Interface review of a nanobody against an AsnC family protein

Target, an AsnC family protein from Pelagimonas varians (possibly one domain of it): MTCLFVQIQCRPGTTYKVADEIALREFHSELYSTSGQYELLMKLYVPEDEDVGKYINAKLMDIDGIERTFTTLTFKAF

Starting nanobody, numbered sequentially along the chain: QVQLVESGGGLVQPGGRLRLSCAASGFTFSRAAMQWYRQSPGTERELVAAIYVALGLLDYGDSVKGRFTISRDNAKTTVYLEMNSLKPEDTATYYCSAWFRRTDYWGRGTQVTVSS

Backbone model:
């Protein structure tokens, strides 16, 4: 499993709706509301044989309110 | 078909109380996030209160925190807004909203007027 962080930019007024939908889908490890250019920070684990971009898109498919995502790959935890 | 029907609005004196109800049908009520919004003429709708089911979170607008309480009754598929210590600035049309799957659903609204 590869650990990823995804920053999620939400349309104004939709952050908690987006967060509630992600929570319903139960694929994330951790989910936070954050300051800055993005509204949510999500931690998740992806199977090592998966295309990361396709996997993230499939997991977030059809969630209304997501405008942009930024995915950070990790290589090693210390 | 999804229906949301608000009731319980009316004219009330400052400092008074009202209880709004929103009867819901046509969707899986227990899985929907439920919200109350309000709007005065010439303004955009603003969030009053919300229940987010999966997060286990209640959210309130800053101007109503401590005075208003949102609740739900799954058996009656009804969401409530208990409004206490009403002020003239609470005068608005109050809308019930359901977030379910990919869509917001809206009721037609109920008028609340706080005036002496």
């Amino acid at each position: 499993m590869t650990c990823l962080f995804v920053q999620i930019q939400c349309r104004p007024g939709t952050t908690y709706k987006v967060a509630d939908e992600i929570a319903l889908r139960e694929f994330h490890s951790e989910l936070y509301s954050t300051s800055g250019q993005y509204e949510l920070l999500m931690k998740l684990y992806v199977p090592e044989d998966e295309d990361v971009g396709k996997y993230i898109n499939a997991k977030l498919m059809d969630i209304d309110g997501i405008e942009r995502t930024f995915t950070t790959l990790t290589f090693k935890a210390f | 078909q999804v229906q949301l029907v608000e009731s319980g609005g009316g004219l009330v004196q400052p400092g008074g109380r009202l209880r709004l109800s929103c009867a819901a049908s046509g969707f899986t009520f227990s899985r929907a996030a439920m919200q109350w919004y309000r709007q005065s003429p010439g303004t955009e709708r603003e969030l009053v209160a919300a229940i987010y089911v999966a997060l286990g979170l209640l959210d309130y607008g800053d101007s109503v925190k401590g005075r208003f309480t949102i609740s739900r009754d799954n058996a009656k598929t009804t969401v409530y807004l208990e409004m206490n210590s009403l002020k003239p600035e609470d005068t608005a049309t109050y809308y019930c909203s359901a977030w379910f799957r990919r869509t917001d659903y809206w009721g037609r609204g109920t008028q609340v007027t706080v005036s002496s």

The site comprised a target helix, Tyr16 to Arg25, and a target loop, Asp62 to Asp64. The binder's CDR2 lay against the helix around Asp20, while its CDR3 reached Lys17 and the loop. All structures and binding effects here were computed, not measured. Each candidate carried substitutions in the parent, the best binder up to that point.

1. Val53Tyr and Leu55Tyr changed two CDR2 residues whose backbones hydrogen-bonded to target Asp20; Leu55 also packed against Ala19 and Asp20. The variant was predicted to associate less readily than the parent. No reliable pose emerged, perhaps because two rings crowded this close approach.

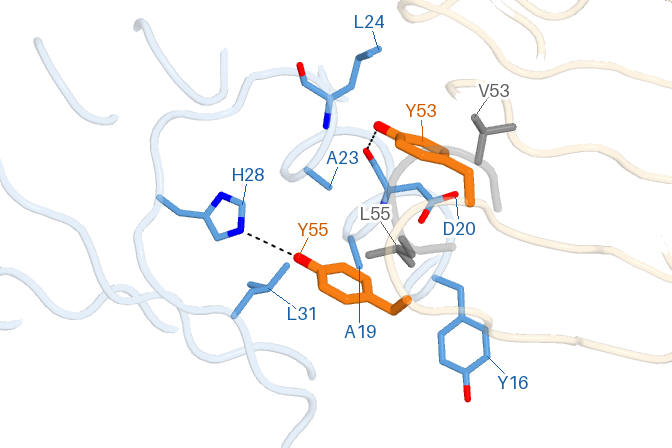
Val53Tyr and Leu55Tyr near target Ala19, Asp20 and Leu24, with old side chains gray, new ones orange and target residues blue. The close-ups each come from a single predicted structure, whose polar contacts are dashed; the text goes by what most predictions agree on, which may be fewer bonds.

2. Ala54Thr replaced a CDR2 residue that bonded to target Asp20 through its backbone and touched Ala23 and Leu24. The mutant was expected to bind more avidly and became the parent. Threonine kept those contacts and added a hydrogen bond to Asp20, a plausible source of the gain, while binder Trp99 picked up target Glu21.

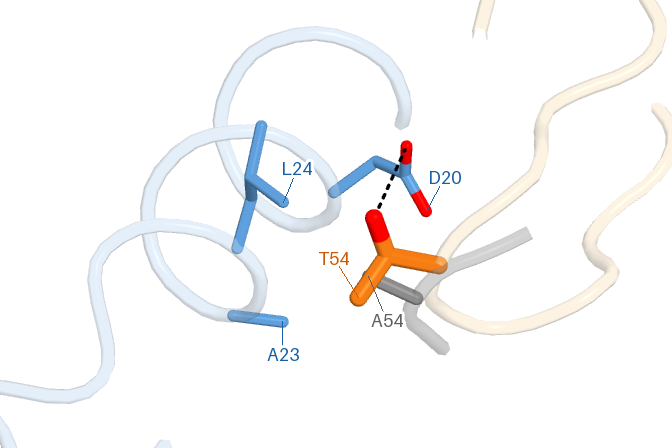
Ala54Thr beside target Asp20, Ala23 and Leu24.

3. Ala33Ser altered a CDR1 residue without steady contact, and Arg102Gly removed a CDR3 side chain lying against target Asp62 and Arg25. This sequence bound more tightly in prediction and was carried forward. Ser33 hydrogen-bonded to Asp20 as Thr54's extra bond disappeared, Gly102 made backbone bonds to Glu21 and Asp64, and framework Tyr37 reached target Lys17. The new bonds and relief of arginine–arginine repulsion could both have helped.

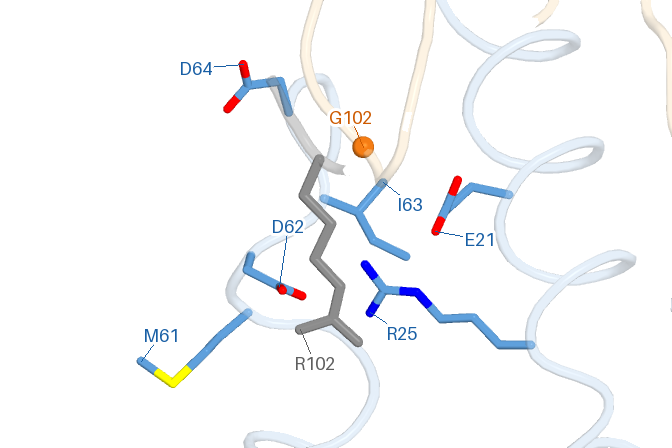
Arg102Gly among target Glu21, Arg25, Asp62 and Asp64.

4. Tyr52Phe changed the CDR2 ring resting on target Tyr16, Lys17 and Asp20, and Gly102Asn changed the residue bonded to Glu21 and Asp64. Predicted association was weaker than the parent's. Phenylalanine kept the packing, but Asn102 traded glycine's bonds for others to the target loop's backbone, and binder Tyr37 and Trp99 lost their bonds to Lys17. That rearrangement may have been the cost.

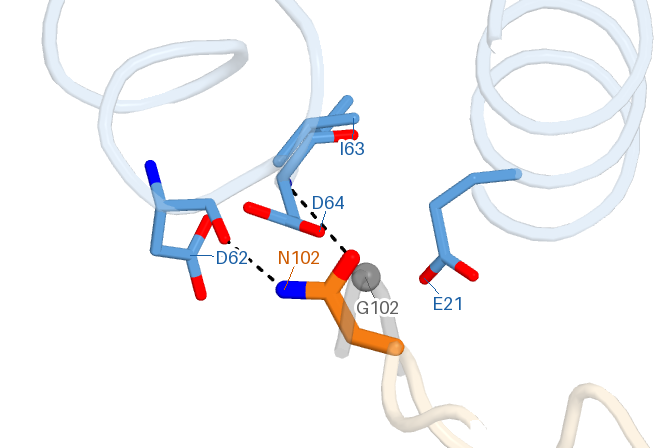
Gly102Asn with target Glu21, Asp62, Ile63 and Asp64.

5. Arg31Asp replaced a CDR1 residue grazing target Leu24, while Gly102Ser altered the backbone link to Glu21 and Asp64. The mutant was expected to bind about as well as the parent, which stayed. Neither new residue made much contact. Several hydrogen bonds vanished, but Thr54's returned and CDR2 packing grew, possibly compensating.

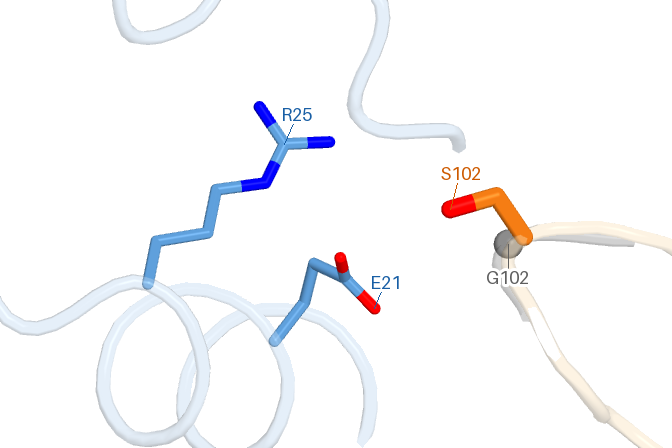
Gly102Ser near target Glu21 and Arg25, with the old binder laid onto the new pose.

6. Trp99Arg replaced the CDR3 ring that bonded to target Lys17's backbone and packed against Lys17, Glu21, Ile63 and Asp64. Modelled tightness was essentially unchanged, and the parent was retained. The pose shifted and arginine formed a salt bridge with Glu21, which, with Thr54's restored bond to Asp20, may have offset the losses.

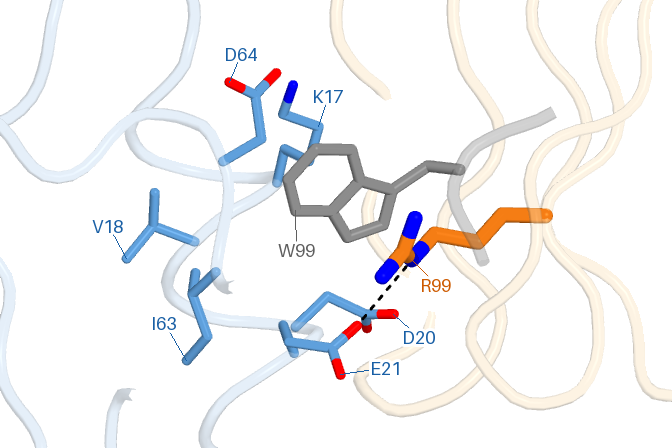
Trp99Arg amid target Lys17, Glu21, Ile63 and Asp64.

7. Val53Asn changed a residue that in this parent only brushed target Asp20. The variant was predicted to associate less readily. Asparagine made no more contact, but the pose moved and binder Ser33, Tyr37 and Trp99 lost hydrogen bonds. Valine may have helped shape CDR2.

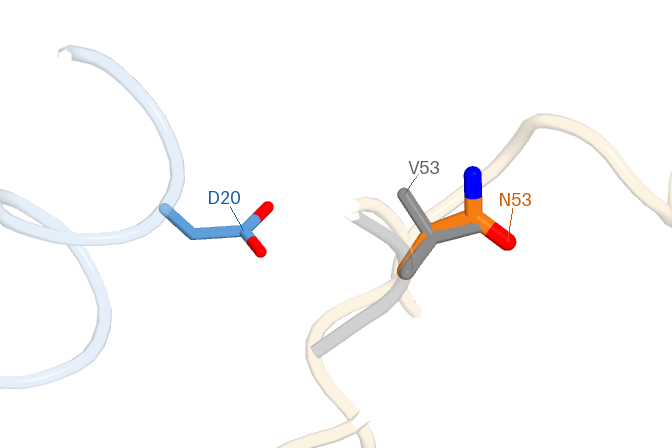
Val53Asn next to target Asp20.

8. Thr54Gly removed the side chain touching target Ala23 and Leu24, and Arg101Lys changed a CDR3 residue barely reaching Glu21, Arg25 and Asp62. The mutant was expected to bind far more avidly and became the parent. Gly54 kept the backbone bond to Asp20, Val53 now packed against Leu24, and Lys101 stayed peripheral. Glycine may have let CDR2 settle better, although neither substitution was tested alone.

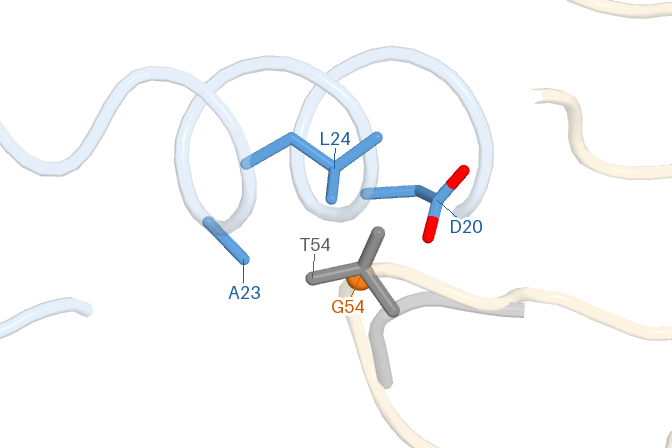
Thr54Gly facing target Asp20, Ala23 and Leu24.

9. Leu57Tyr enlarged a CDR2 contact with target Tyr16, and Gly102Val added bulk where the backbone bonded to Glu21 and Asp64. The sequence bound far more loosely in prediction. Tyr57 still touched Tyr16, but Val102 replaced both bonds with packing and Trp99 lost several contacts, suggesting that a branched side chain displaced CDR3.

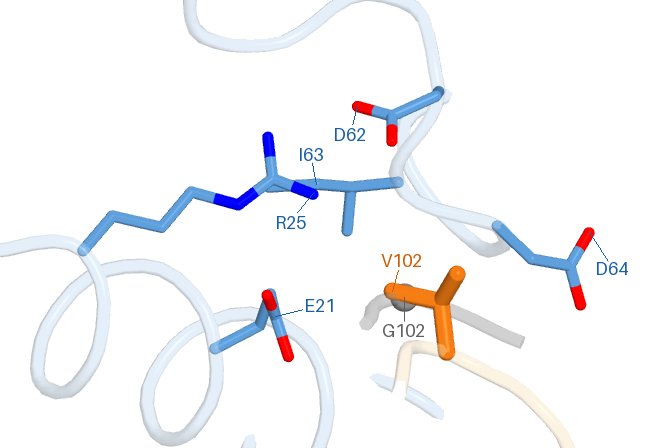
Gly102Val near target Glu21, Ile63 and Asp64.

10. Val53Tyr and Gly54Asp altered two backbone partners of target Asp20, the first also touching Leu24. The variant was predicted to associate far less readily. It had no dependable pose; crowding and a new carboxylate near Asp20 were both plausible causes.

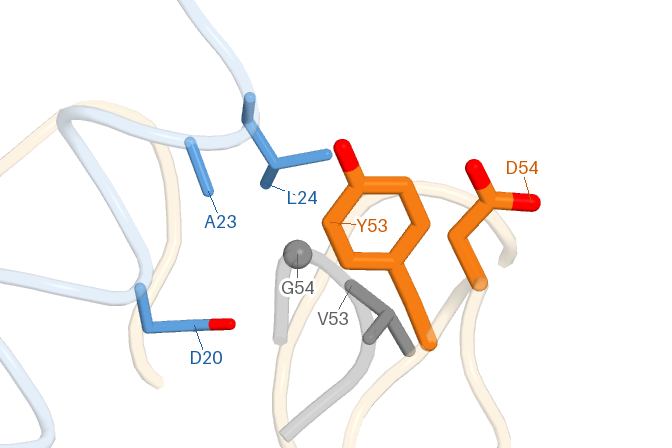
Val53Tyr and Gly54Asp by target Asp20, Ala23 and Leu24, with the variant laid onto the parent's pose.

11. Val53Gln and Leu57Tyr replaced the residues packed against target Leu24 and Tyr16, respectively. The mutant was expected to bind less avidly. Gln53 kept the backbone bond to Asp20 and Tyr57 stayed on Tyr16, but the Leu24 packing went, as did binder Tyr52's contact with Lys17. A polar side chain probably suited Leu24 less well.

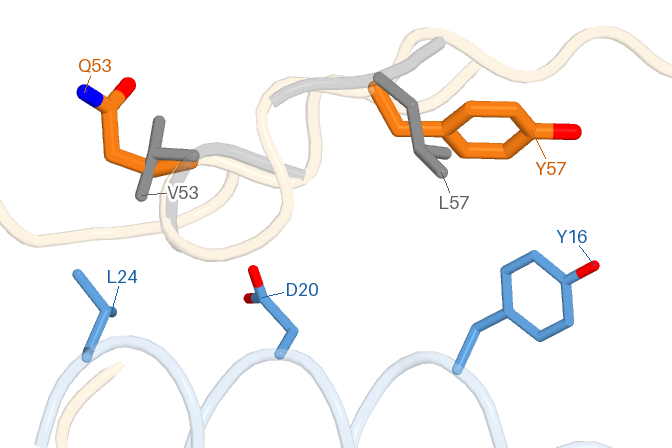
Val53Gln and Leu57Tyr with target Tyr16, Asp20 and Leu24.

12. Tyr52Leu removed the ring against target Tyr16, Lys17 and Asp20, while Gly102Arg restored the original residue at the link to Glu21 and Asp64. Modelled binding was far looser. Leu52 missed Lys17, and Arg102 lost both backbone bonds and again sat near the like-charged Arg25. Either could have contributed.

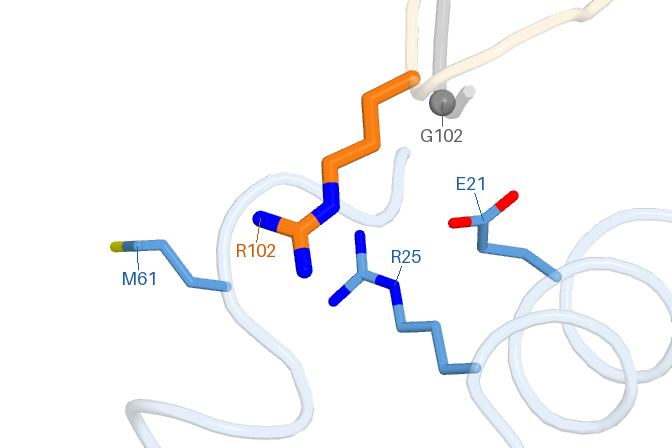
Gly102Arg near target Glu21 and Arg25, with the old binder laid onto the new pose.

13. Val53Ser and Gly54Ser put hydroxyls on two residues that held target Asp20 by their backbones, with Val53 also covering Leu24. The variant was predicted to associate far less readily. No credible pose was found, hinting that small size alone did not preserve this turn's fit.

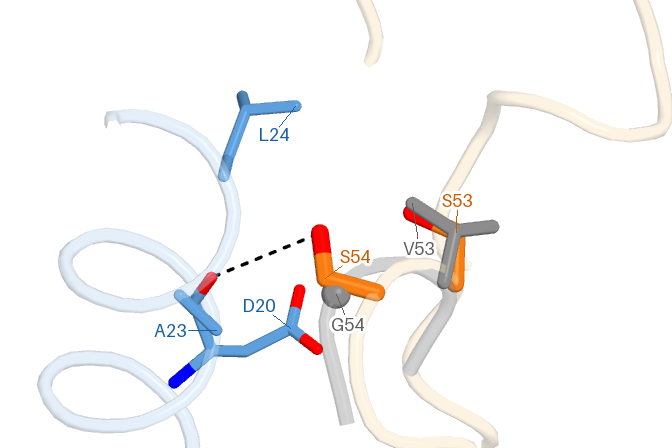
Val53Ser and Gly54Ser near target Asp20, Ala23 and Leu24.

14. Trp99Arg, now in the Gly54/Lys101 parent, again removed the ring spanning target Lys17, Glu21, Ile63 and Asp64. The mutant was expected to bind far less avidly. The Glu21 salt bridge formed, but the pose shifted, costing the Ser33 and Tyr37 bonds and Val53's packing. Unlike in candidate 6, no Thr54 was present to compensate, which might explain the difference.

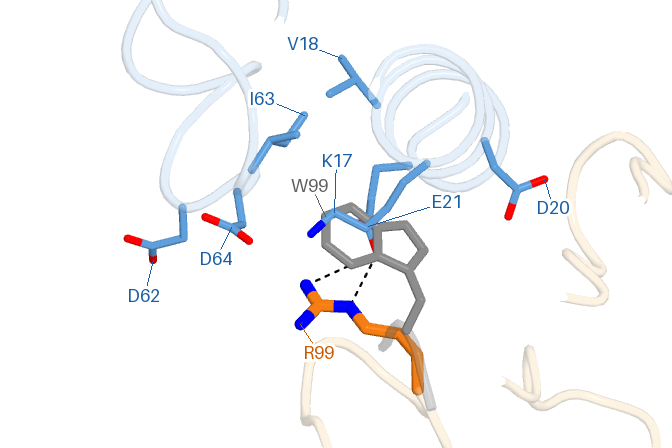
Trp99Arg with target Lys17, Glu21, Ile63 and Asp64.

15. Tyr52Asn replaced the ring on target Tyr16, Lys17 and Asp20, and Lys101Asn changed a residue at the interface's edge. The sequence bound far more loosely in prediction. Its pose was unreliable, and the lost ring, having made more contact, was the likelier cause.

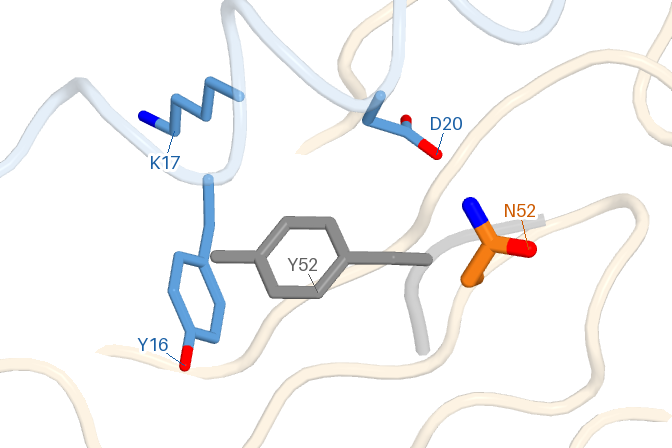
Tyr52Asn by target Tyr16, Lys17 and Asp20, with the variant laid onto the parent's pose.

16. Gly54Ala added a methyl at a backbone contact with target Asp20, and Trp99Arg replaced the ring between target helix and loop. The variant was predicted to associate far less readily. Ala54 touched Ala23 and Leu24, while Arg99 paired with Glu21 but approached Arg25, and Gly102's bonds disappeared. Trp99Arg alone had fared similarly, leaving alanine's effect unclear.

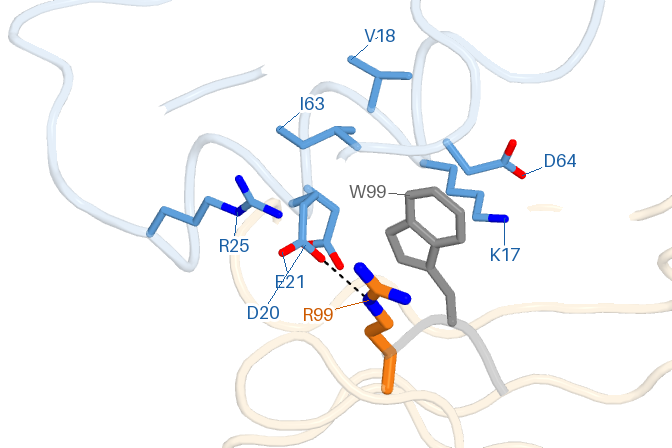
Trp99Arg among target Lys17, Glu21, Arg25 and Asp64.

17. Tyr52Asn, by itself, removed the ring packed against target Tyr16, Lys17 and Asp20. The mutant was expected to bind far less avidly. Again no reliable pose emerged, so this substitution sufficed to account for candidate 15, probably because a short amide could not cover the same surface.

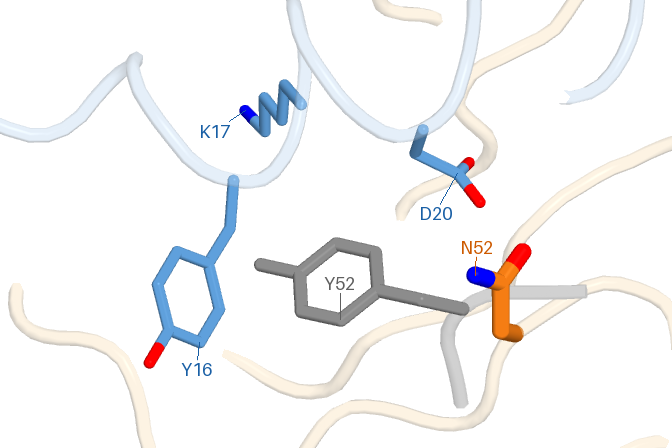
Tyr52Asn alone near target Tyr16, Lys17 and Asp20, with the variant laid onto the parent's pose.

18. Trp99Arg and Lys101Arg changed the ring contacting target Lys17, Glu21 and the loop, and a lysine that scarcely reached the target. Modelled binding was far looser. Arg101 made no steady contact, and the shifted pose lost the same contacts as in candidate 14, pointing again to the missing tryptophan.

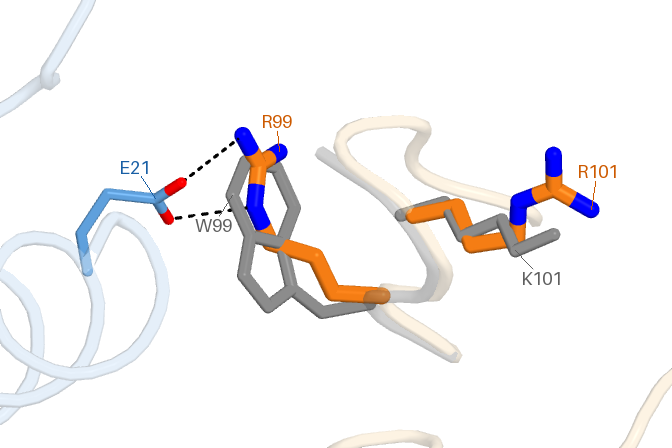
Trp99Arg and Lys101Arg near target Glu21, with the old binder laid onto the new pose.

19. Gly54Ile added bulk at a backbone contact with target Asp20, and Asp59Ile replaced a CDR2 residue grazing Tyr16. The variant was predicted to associate far less readily. Ile54 packed against Asp20, Ala23 and Leu24, and Ile59 against Tyr16, yet Val53 lost Leu24. The added packing may have disturbed CDR2's fit, though the two effects were not separated.

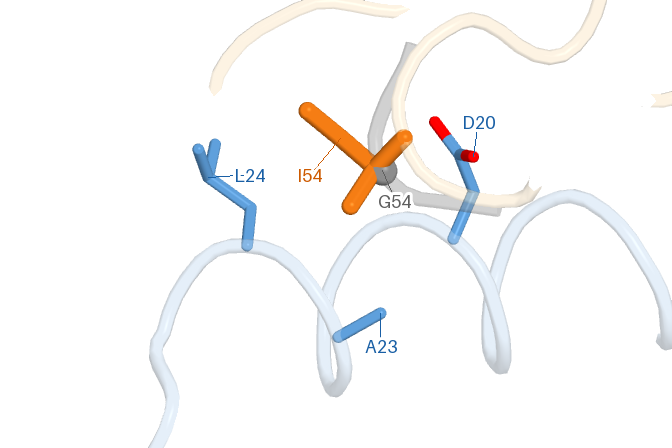
Gly54Ile against target Asp20, Ala23 and Leu24.

The best design was candidate 8, carrying Ala33Ser, Ala54Gly, Arg101Lys and Arg102Gly relative to the start. It had a confidently modelled interface and was predicted to bind far better than the starting nanobody.

Final sequence: QVQLVESGGGLVQPGGRLRLSCAASGFTFSRASMQWYRQSPGTERELVAAIYVGLGLLDYGDSVKGRFTISRDNAKTTVYLEMNSLKPEDTATYYCSAWFKGTDYWGRGTQVTVSS

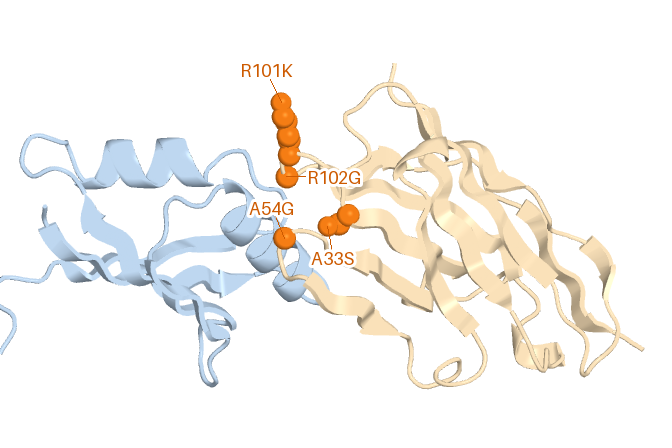
The final complex, with the target pale blue, the binder pale orange and side chains that differ from the start as orange spheres.

The predictions favored a binder that surrounded target Asp20 with hydrogen bonds from Ser33 and the backbone of positions 53 to 55. They favored an aromatic ring at 52, valine at 53 against target Leu24, and glycine at 54, although threonine there had beaten alanine. Binder Leu55 and Leu57 covered target Tyr16, while Tyr37 and Asp104 held target Lys17 by a hydrogen bond and a salt bridge. In CDR3, the preference was for tryptophan at 99, spanning helix and loop, and a very small residue at 102, where glycine bonded to target Glu21 and Asp64.

The predictions argued against losing the ring at 52 or, in the final background, at 99, and against polar or bulky residues at 53. Bulk or negative charge at 54, larger residues at 102 and positive charge beside target Arg25 also accompanied losses, though only in paired substitutions. Extra contacts were no guarantee of better predicted binding when they came at the expense of existing ones.